The target is Immunity protein 53 from Actinomycetes, or possibly one domain of it: MDQATARQRWMQQHMTSWLRLAATLRSEGWEAQVTCEAAPVQVEGRLPSGERFYFRARHSDVSLGIGGEDPADIPEWEESESHEEASWLPATDGEAIIRRLALRYAGG

The starting antibody Fv (chains numbered sequentially; H: marks heavy, L: light, and target residues carry no prefix): VH: QVQLQQSGPELVRPGVSVKISCKGSGYDILDGSIHWVKQSHAESLEWIGVILPLYGKSNYNQKFKDKATMTVDISSSTAYLELARLTSEDSAIYYCARNEFFDPESLYWGQGTLVTVSS VL: DIVMTQTPKFLLVSAGDKVTITCKASQSLEIDLTWYQQKPGQSPKLLIYYADSRATGVPDRFTGSGYGTDFTFTISTVQAEDLAVYFCQQMYRPPYTFGGGTKVEIK

Predicted starting complex, target first:
């Protein structure tokens, strides 16, 4: 298989997996959209409880910010975790991180 | 086995209200969302809204905001749609549909409730 | 509101024909588009979710594809039991609007 073709297929699968994660969150009452379709990944919207959120994965960090009335606001709550190669974060890892940090925000 | 059983047909006069029930079994009503849909014709489906009982939240189509009220009785696993001040334009089949969290293909529809508004 | 334009409105086909139905959205849905089948006298039945994922138990002659604003639903070899109205619905942003439907009849 051509190396360029294999890379293109991997990138398409990577993008599709994040789009599926966003759709899954929407089915659970989140508002969610993928705002950067290339690496690094960005997802933003609202929790089911109504607070605005944004998720970023870049460099060696992943972060979830919650609160504020528009995307430019400083979030009222933010936590980050170290993650090697976060710019290429798989959606399965992203799902676990988003859910864990959102649970931490809720007090759990 | 997930099942949604809706209340029977309604034949009513203009100006009254009706309340349609959608009783679920085989699932926890807190673990999903309940949608309501109006079918005026074989080729006309309209989304009325969704209620998420776990979060105590509803989202209505603006078109139906003054017409429809969605509620849930958690203890009986029953969702309700109340339609106010009925006119002939409200005659339709009304469906409830339930989607379970974490399972995007777990979409189940009730059998529908025919509402006929006669003058 | 996101407008869903579904074409064609009606198809009269022979058993074994290929059926193609298109839904066009007024803005991007990403992949959050659903296809339903509604047989006469029945409730809608989920066929395809996330644009291209077939629900459990749905025959493989039913396929979907698309991303963004342009979505396609195909029945590769239509059978007599496929007589129904088919709908798309976007689940990206409320209100979750439906396409206008496509009635498929078998001659």
């Amino acid at each position: 298989m051509d190396q360029a073709t294999a890379r293109q297929r991997w990138m398409q699968q990577h993008m599709t997996s994040w789009l599926r994660l966003a759709a899954t969150l929407r089915s659970e009452g989140w508002e969610a959209q993928v705002t950067c379709e290339a690496a690094p990944v960005q997802v933003e919207g609202r929790l089911p409880s109504g607070e605005r959120f944004y998720f970023r994965a870049r460099h060696s960090d992943v972060s979830l910010g919650i609160g504020g009335e528009d995307p430019a606001d400083i979030p009222e709550w933010e936590e980050s975790e170290s993650h090697e190669e976060a710019s290429w974060l798989p959606a399965t890892d992203g799902e676990a991180i988003i859910r864990r940090l959102a649970l931490r925000y809720a007090g759990g | 086995q997930v099942q949604l059983q809706q209340s029977g047909p309604e034949l009513v006069r203009p100006g009254v209200s009706v309340k349609i029930s959608c009783k679920g079994s085989g699932y926890d009503i807190l673990d999903g969302s309940i949608h309501w849909v109006k079918q005026s014709h074989a080729e006309s489906l309209e989304w009325i809204g969704v209620i998420l009982p776990l979060y105590g939240k509803s989202n209505y189509n603006q078109k139906f905001k003054d017409k429809a009220t969605m509620t849930v009785d958690i203890s009986s696993s029953t969702a309700y749609l109340e339609l106010a001040r009925l006119t002939s334009e409200d005659s339709a089949i009304y469906y409830c549909a339930r989607n379970e969290f974490f399972d995007p293909e777990s979409l189940y529809w009730g059998q529908g409730t025919l509402v006929t508004v006669s003058s | 509101d996101i407008v869903m334009t579904q074409t064609p409105k009606f198809l009269l086909v022979s058993a074994g024909d290929k059926v193609t139905i298109t839904c066009k959205a007024s803005q991007s849905l990403e992949i959050d588009l659903t296809w339903y089948q509604q047989k006469p006298g029945q409730s809608p039945k989920l066929l395809i979710y996330y644009a291209d994922s077939r629900a459990t138990g749905v025959p493989d002659r039913f396929t979907g594809s698309g991303y963004g604003t342009d979505f396609t639903f195909t029945i590769s070899t239509v059978q007599a039991e496929d007589l129904a109205v088919y709908f798309c619905q976007q689940m990206y942003r409320p209100p979750y609007t439906f396409g206008g439907g496509t009635k498929v009849e078998i001659k």

All structures and outcomes here come from computed predictions, with no affinity measured.

## Step 1: H:Leu52 and L:Glu30

What happens on changing H:leucine 52 to isoleucine and L:glutamate 30 to aspartate? The pair is predicted to impair binding severely, leaving no reliable pose. H:Leu52 only grazes Glu28 and Gly29, whereas L:Glu30 in CDR-L1 rests against Leu19, forms a salt bridge with Arg26 and hydrogen-bonds to Val34's backbone. Aspartate may be too short for this, though neither mutation is tested alone.

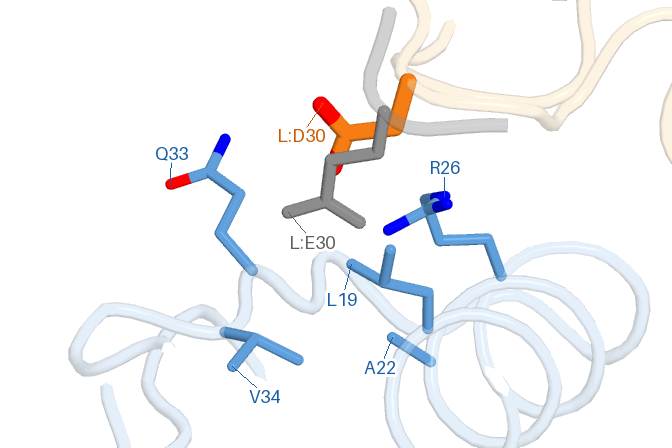
L:glutamate 30 to aspartate near Leu19, Arg26 and Val34, with the old side chain gray, the new orange and target residues blue. These views use one predicted model apiece and draw its polar contacts as dashes; the text goes by what most predictions agree on, which may be fewer bonds.

## Step 2: L:Ile31

Can L:isoleucine 31 change to leucine? The variant scores below the starting design. Isoleucine lies against the helical Leu19 and Arg20; leucine yields no dependable pose. They are equal in size, so branching probably matters.

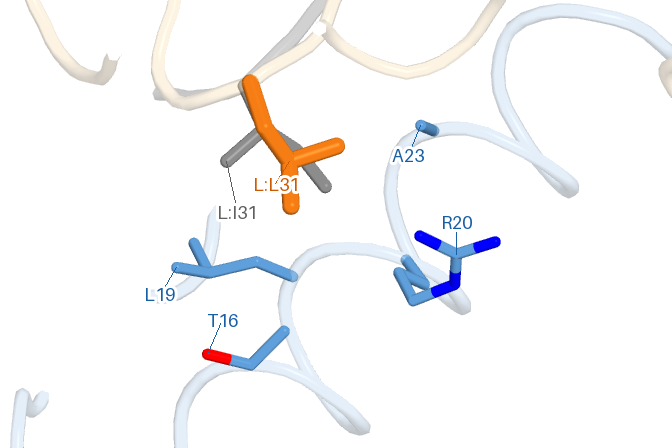
L:isoleucine 31 to leucine, beside Leu19 and Arg20.

## Step 3: H:Tyr55 and L:Glu30

What about H:tyrosine 55 to histidine with L:glutamate 30 to tyrosine? A much weaker binder is expected, with no trustworthy pose. The mutations shrink the CDR-H2 ring touching Pro48 and remove a charge paired with Arg26; either could be responsible.

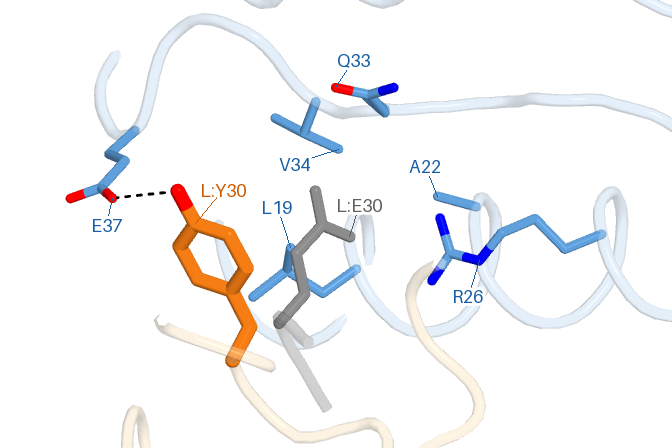
L:glutamate 30 to tyrosine, near Leu19, Arg26 and Val34.

## Step 4: H:Asn99

How does H:asparagine 99 to arginine fare? It is predicted to improve binding greatly and is carried forward. Asparagine in CDR-H3 hardly reaches Ser27, while arginine lies against it, suggesting that length helps. H:Lys57 also gains a hydrogen bond to Pro48's backbone, and L:Asp32 meets Ala23.

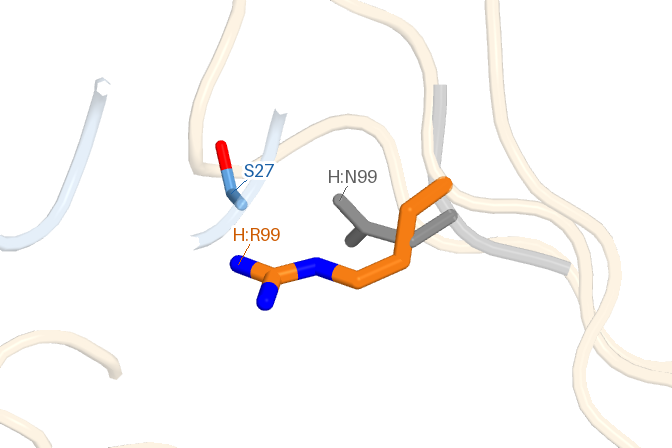
H:asparagine 99 to arginine, beside Ser27.

## Step 5: L:Tyr92

What follows from L:tyrosine 92 to serine? It scores far below the best design so far, and its pose is uncertain. The CDR-L3 ring leans on Arg26, offering a broad surface that serine presumably cannot replace.

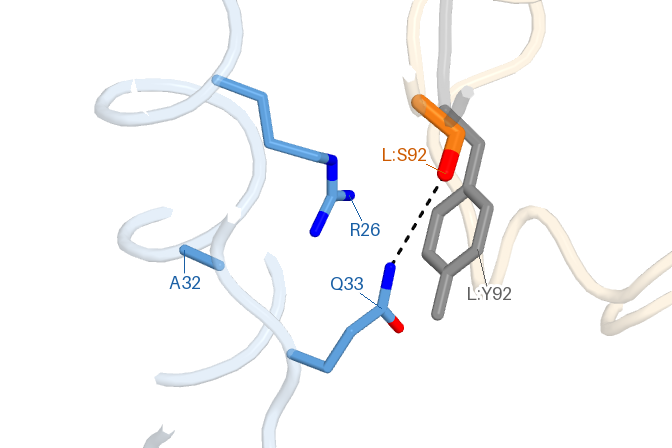
L:tyrosine 92 to serine, near Arg26 and Gln33.

## Step 6: H:Phe102 and L:Ser53

What do H:phenylalanine 102 to glycine and L:serine 53 to threonine do together? They are predicted to improve binding, and both are kept. Glycine gives up the ring's packing against Glu28 and Arg99 but retains the backbone hydrogen bond to Glu28. Threonine, like serine, hydrogen-bonds to Arg20. These contacts neither explain the gain nor show which mutation supplies it.

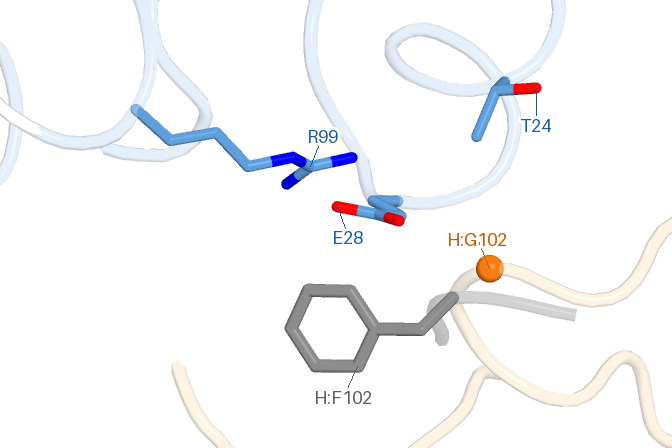
H:phenylalanine 102 to glycine, near Glu28 and Arg99.

## Step 7: H:Phe101 and L:Glu30

How does H:phenylalanine 101 to isoleucine combine with L:glutamate 30 to tyrosine? The result is expected to be a far weaker binder, without a credible pose. The ring against Glu28 goes, as does an acid facing Arg26. Losing L:Glu30 again accompanies a steep drop, but again alongside another mutation.

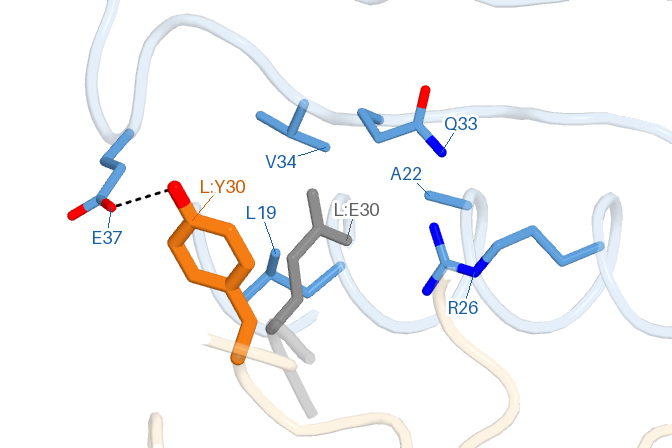
L:glutamate 30 to tyrosine, with Leu19, Arg26 and Val34.

## Step 8: H:Leu52

What comes of H:leucine 52 to aspartate? It is predicted to impair binding. Leucine brushes Glu28 and Gly29; aspartate holds no lasting contact and may be repelled by Glu28. The H:Gly102 backbone hydrogen bond moves from Glu28 to Ser27, and L:Asp32 leaves Ala23.

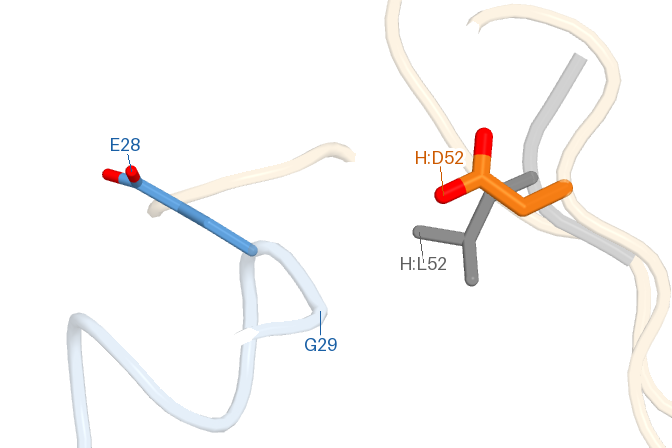
H:leucine 52 to aspartate, near Glu28 and Gly29.

## Step 9: H:Tyr55

Does H:tyrosine 55 to phenylalanine make a difference? Yes, it scores below the best design so far. Both rings sit against the loop residue Pro48, so the missing hydroxyl seems to matter, although no contact shows why.

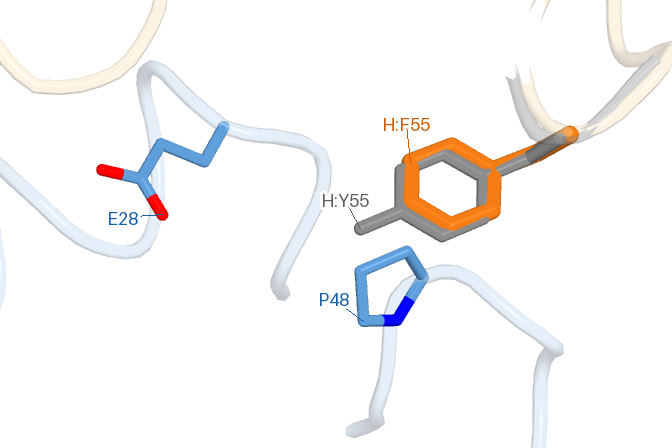
H:tyrosine 55 to phenylalanine, near Glu28 and Pro48.

## Step 10: H:Phe101

What is the effect of H:phenylalanine 101 to leucine? A weaker binder is expected. Leucine still touches Glu28, but H:Arg99 loses Ser27, which now hydrogen-bonds to the H:Gly102 backbone. The flat ring may help position CDR-H3.

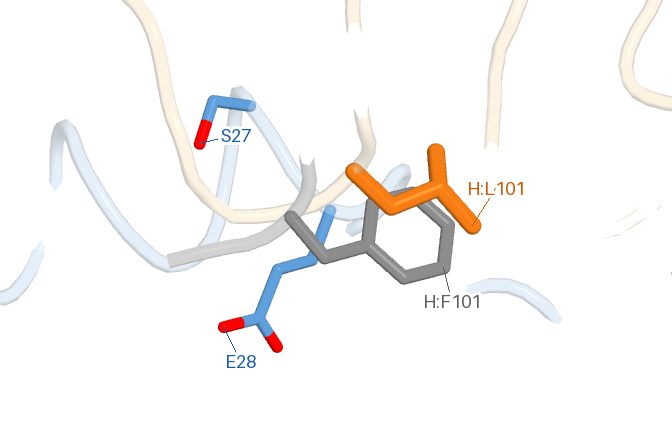
H:phenylalanine 101 to leucine, beside Ser27 and Glu28.

## Step 11: L:Tyr96

And L:tyrosine 96 to serine? This mutation is predicted to improve binding and is retained. Tyrosine only skims Arg26, and serine has no stable contact, but the pose shifts. H:His35 now hydrogen-bonds to Ser27's backbone, L:Met91 meets Ser27, and H:Leu52 reaches Pro48. Backbone hydrogen bonds are lost from H:Lys57 to Pro48, L:Glu30 to Val34 and L:Tyr50 to Thr24. Removing bulk plausibly lets the antibody settle better around Ser27.

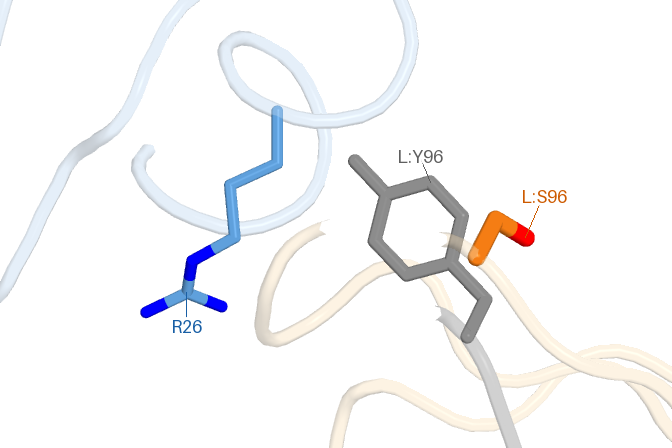
L:tyrosine 96 to serine, near Arg26.

## Step 12: L:Pro94

Where does L:proline 94 to arginine lead? Predicted binding is about unchanged, so proline stays. Arginine replaces packing against the strand residue Glu31 with a salt bridge, and hydrogen-bonds to Gly29's backbone. The cost of shedding water and losing proline's rigidity may offset these bonds.

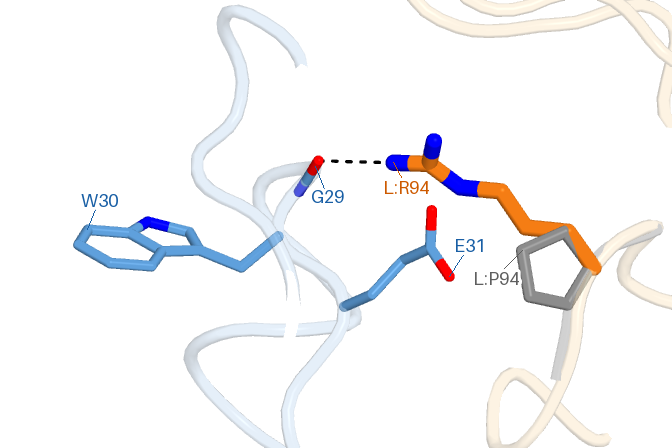
L:proline 94 to arginine, beside Gly29 and Glu31.

## Step 13: L:Arg93

Does L:arginine 93 to asparagine matter? It scores roughly level with the best design so far and is not adopted. Arginine scarcely meets Gln33 and asparagine has no persistent partner, so little seems at stake.

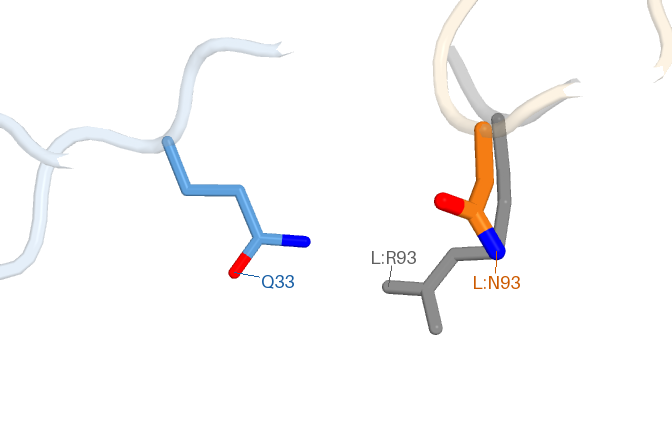
L:arginine 93 to asparagine, near Gln33.

## Step 14: H:Leu52 and L:Asp32

What if H:leucine 52 changes to phenylalanine and L:aspartate 32 to phenylalanine? The pair is predicted to impair binding sharply, and no convincing pose emerges. H:Leu52 rests on Pro48, while L:Asp32 touches Ala23 and forms a salt bridge with Arg26. Crowding at either site, or the lost charge, could be the cause.

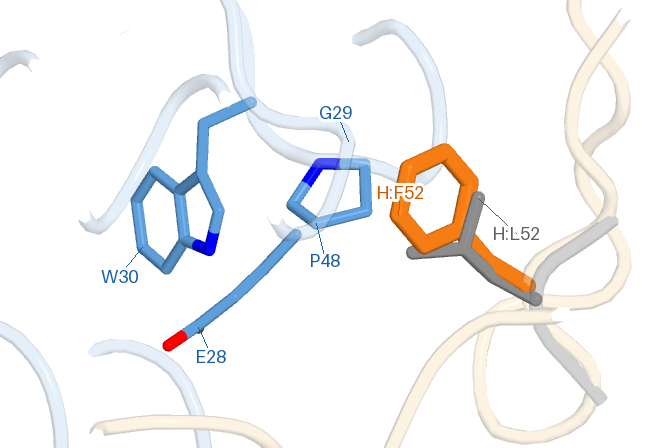
H:leucine 52 to phenylalanine, laid onto the earlier design's pose near Gly29 and Pro48.

## Step 15: H:Lys57

How does H:lysine 57 to glycine turn out? It is expected to give a stronger binder and is kept. Lysine lies against Ser49, whereas glycine only brushes Pro48 and Ser49. However, H:Val50 now meets Gly29, and H:Tyr55 reaches Trp30 and Ala102. Dropping the long side chain may let CDR-H2 nestle closer.

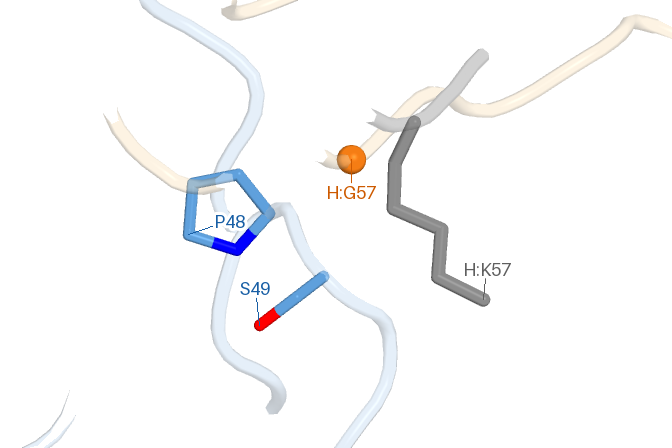
H:lysine 57 to glycine, beside Pro48 and Ser49.

## The resulting design

The best design overall carries H:Gly57, H:Arg99, H:Gly102, L:Thr53 and L:Ser96. It scores far above the start, with a confidently modelled interface.

Its sequence is: VH: QVQLQQSGPELVRPGVSVKISCKGSGYDILDGSIHWVKQSHAESLEWIGVILPLYGGSNYNQKFKDKATMTVDISSSTAYLELARLTSEDSAIYYCARREFGDPESLYWGQGTLVTVSS VL: DIVMTQTPKFLLVSAGDKVTITCKASQSLEIDLTWYQQKPGQSPKLLIYYADTRATGVPDRFTGSGYGTDFTFTISTVQAEDLAVYFCQQMYRPPSTFGGGTKVEIK

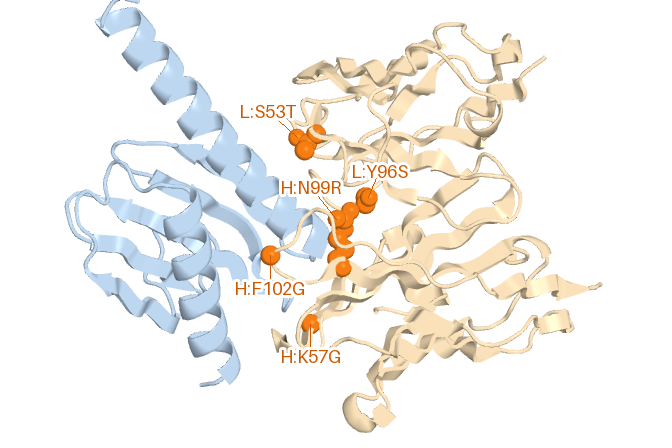
The final complex, with the target pale blue, the binder pale orange and side chains that differ from the start as orange spheres.

## What does this target want from a binder?

Along the helix from Leu19 to Glu28, the predictions favor acids facing the arginines: L:Glu30 and L:Asp32 at Arg26, and L:Asp52 at Arg20, though none is tested alone. Packing there comes from branched L:Ile31 against Leu19 and Arg20, aromatic L:Tyr92 against Arg26, and L:Tyr50 over Arg20 and Ala23.

At Ser27 and Glu28, they favor a long side chain at H:99, a ring at H:101 and a backbone hydrogen bond from H:102. Around Pro48, they favor H:Leu52 and H:Tyr55, hydroxyl included. Small residues at H:57 and L:96 appear to let neighbors make fuller contact, while the mutations tried at L:93 and L:94 change little.

The predictions argue against an acid at H:52, shrinking L:Tyr92 or H:Phe101, and assuming that a conservative swap at L:Ile31 or H:Tyr55 is harmless.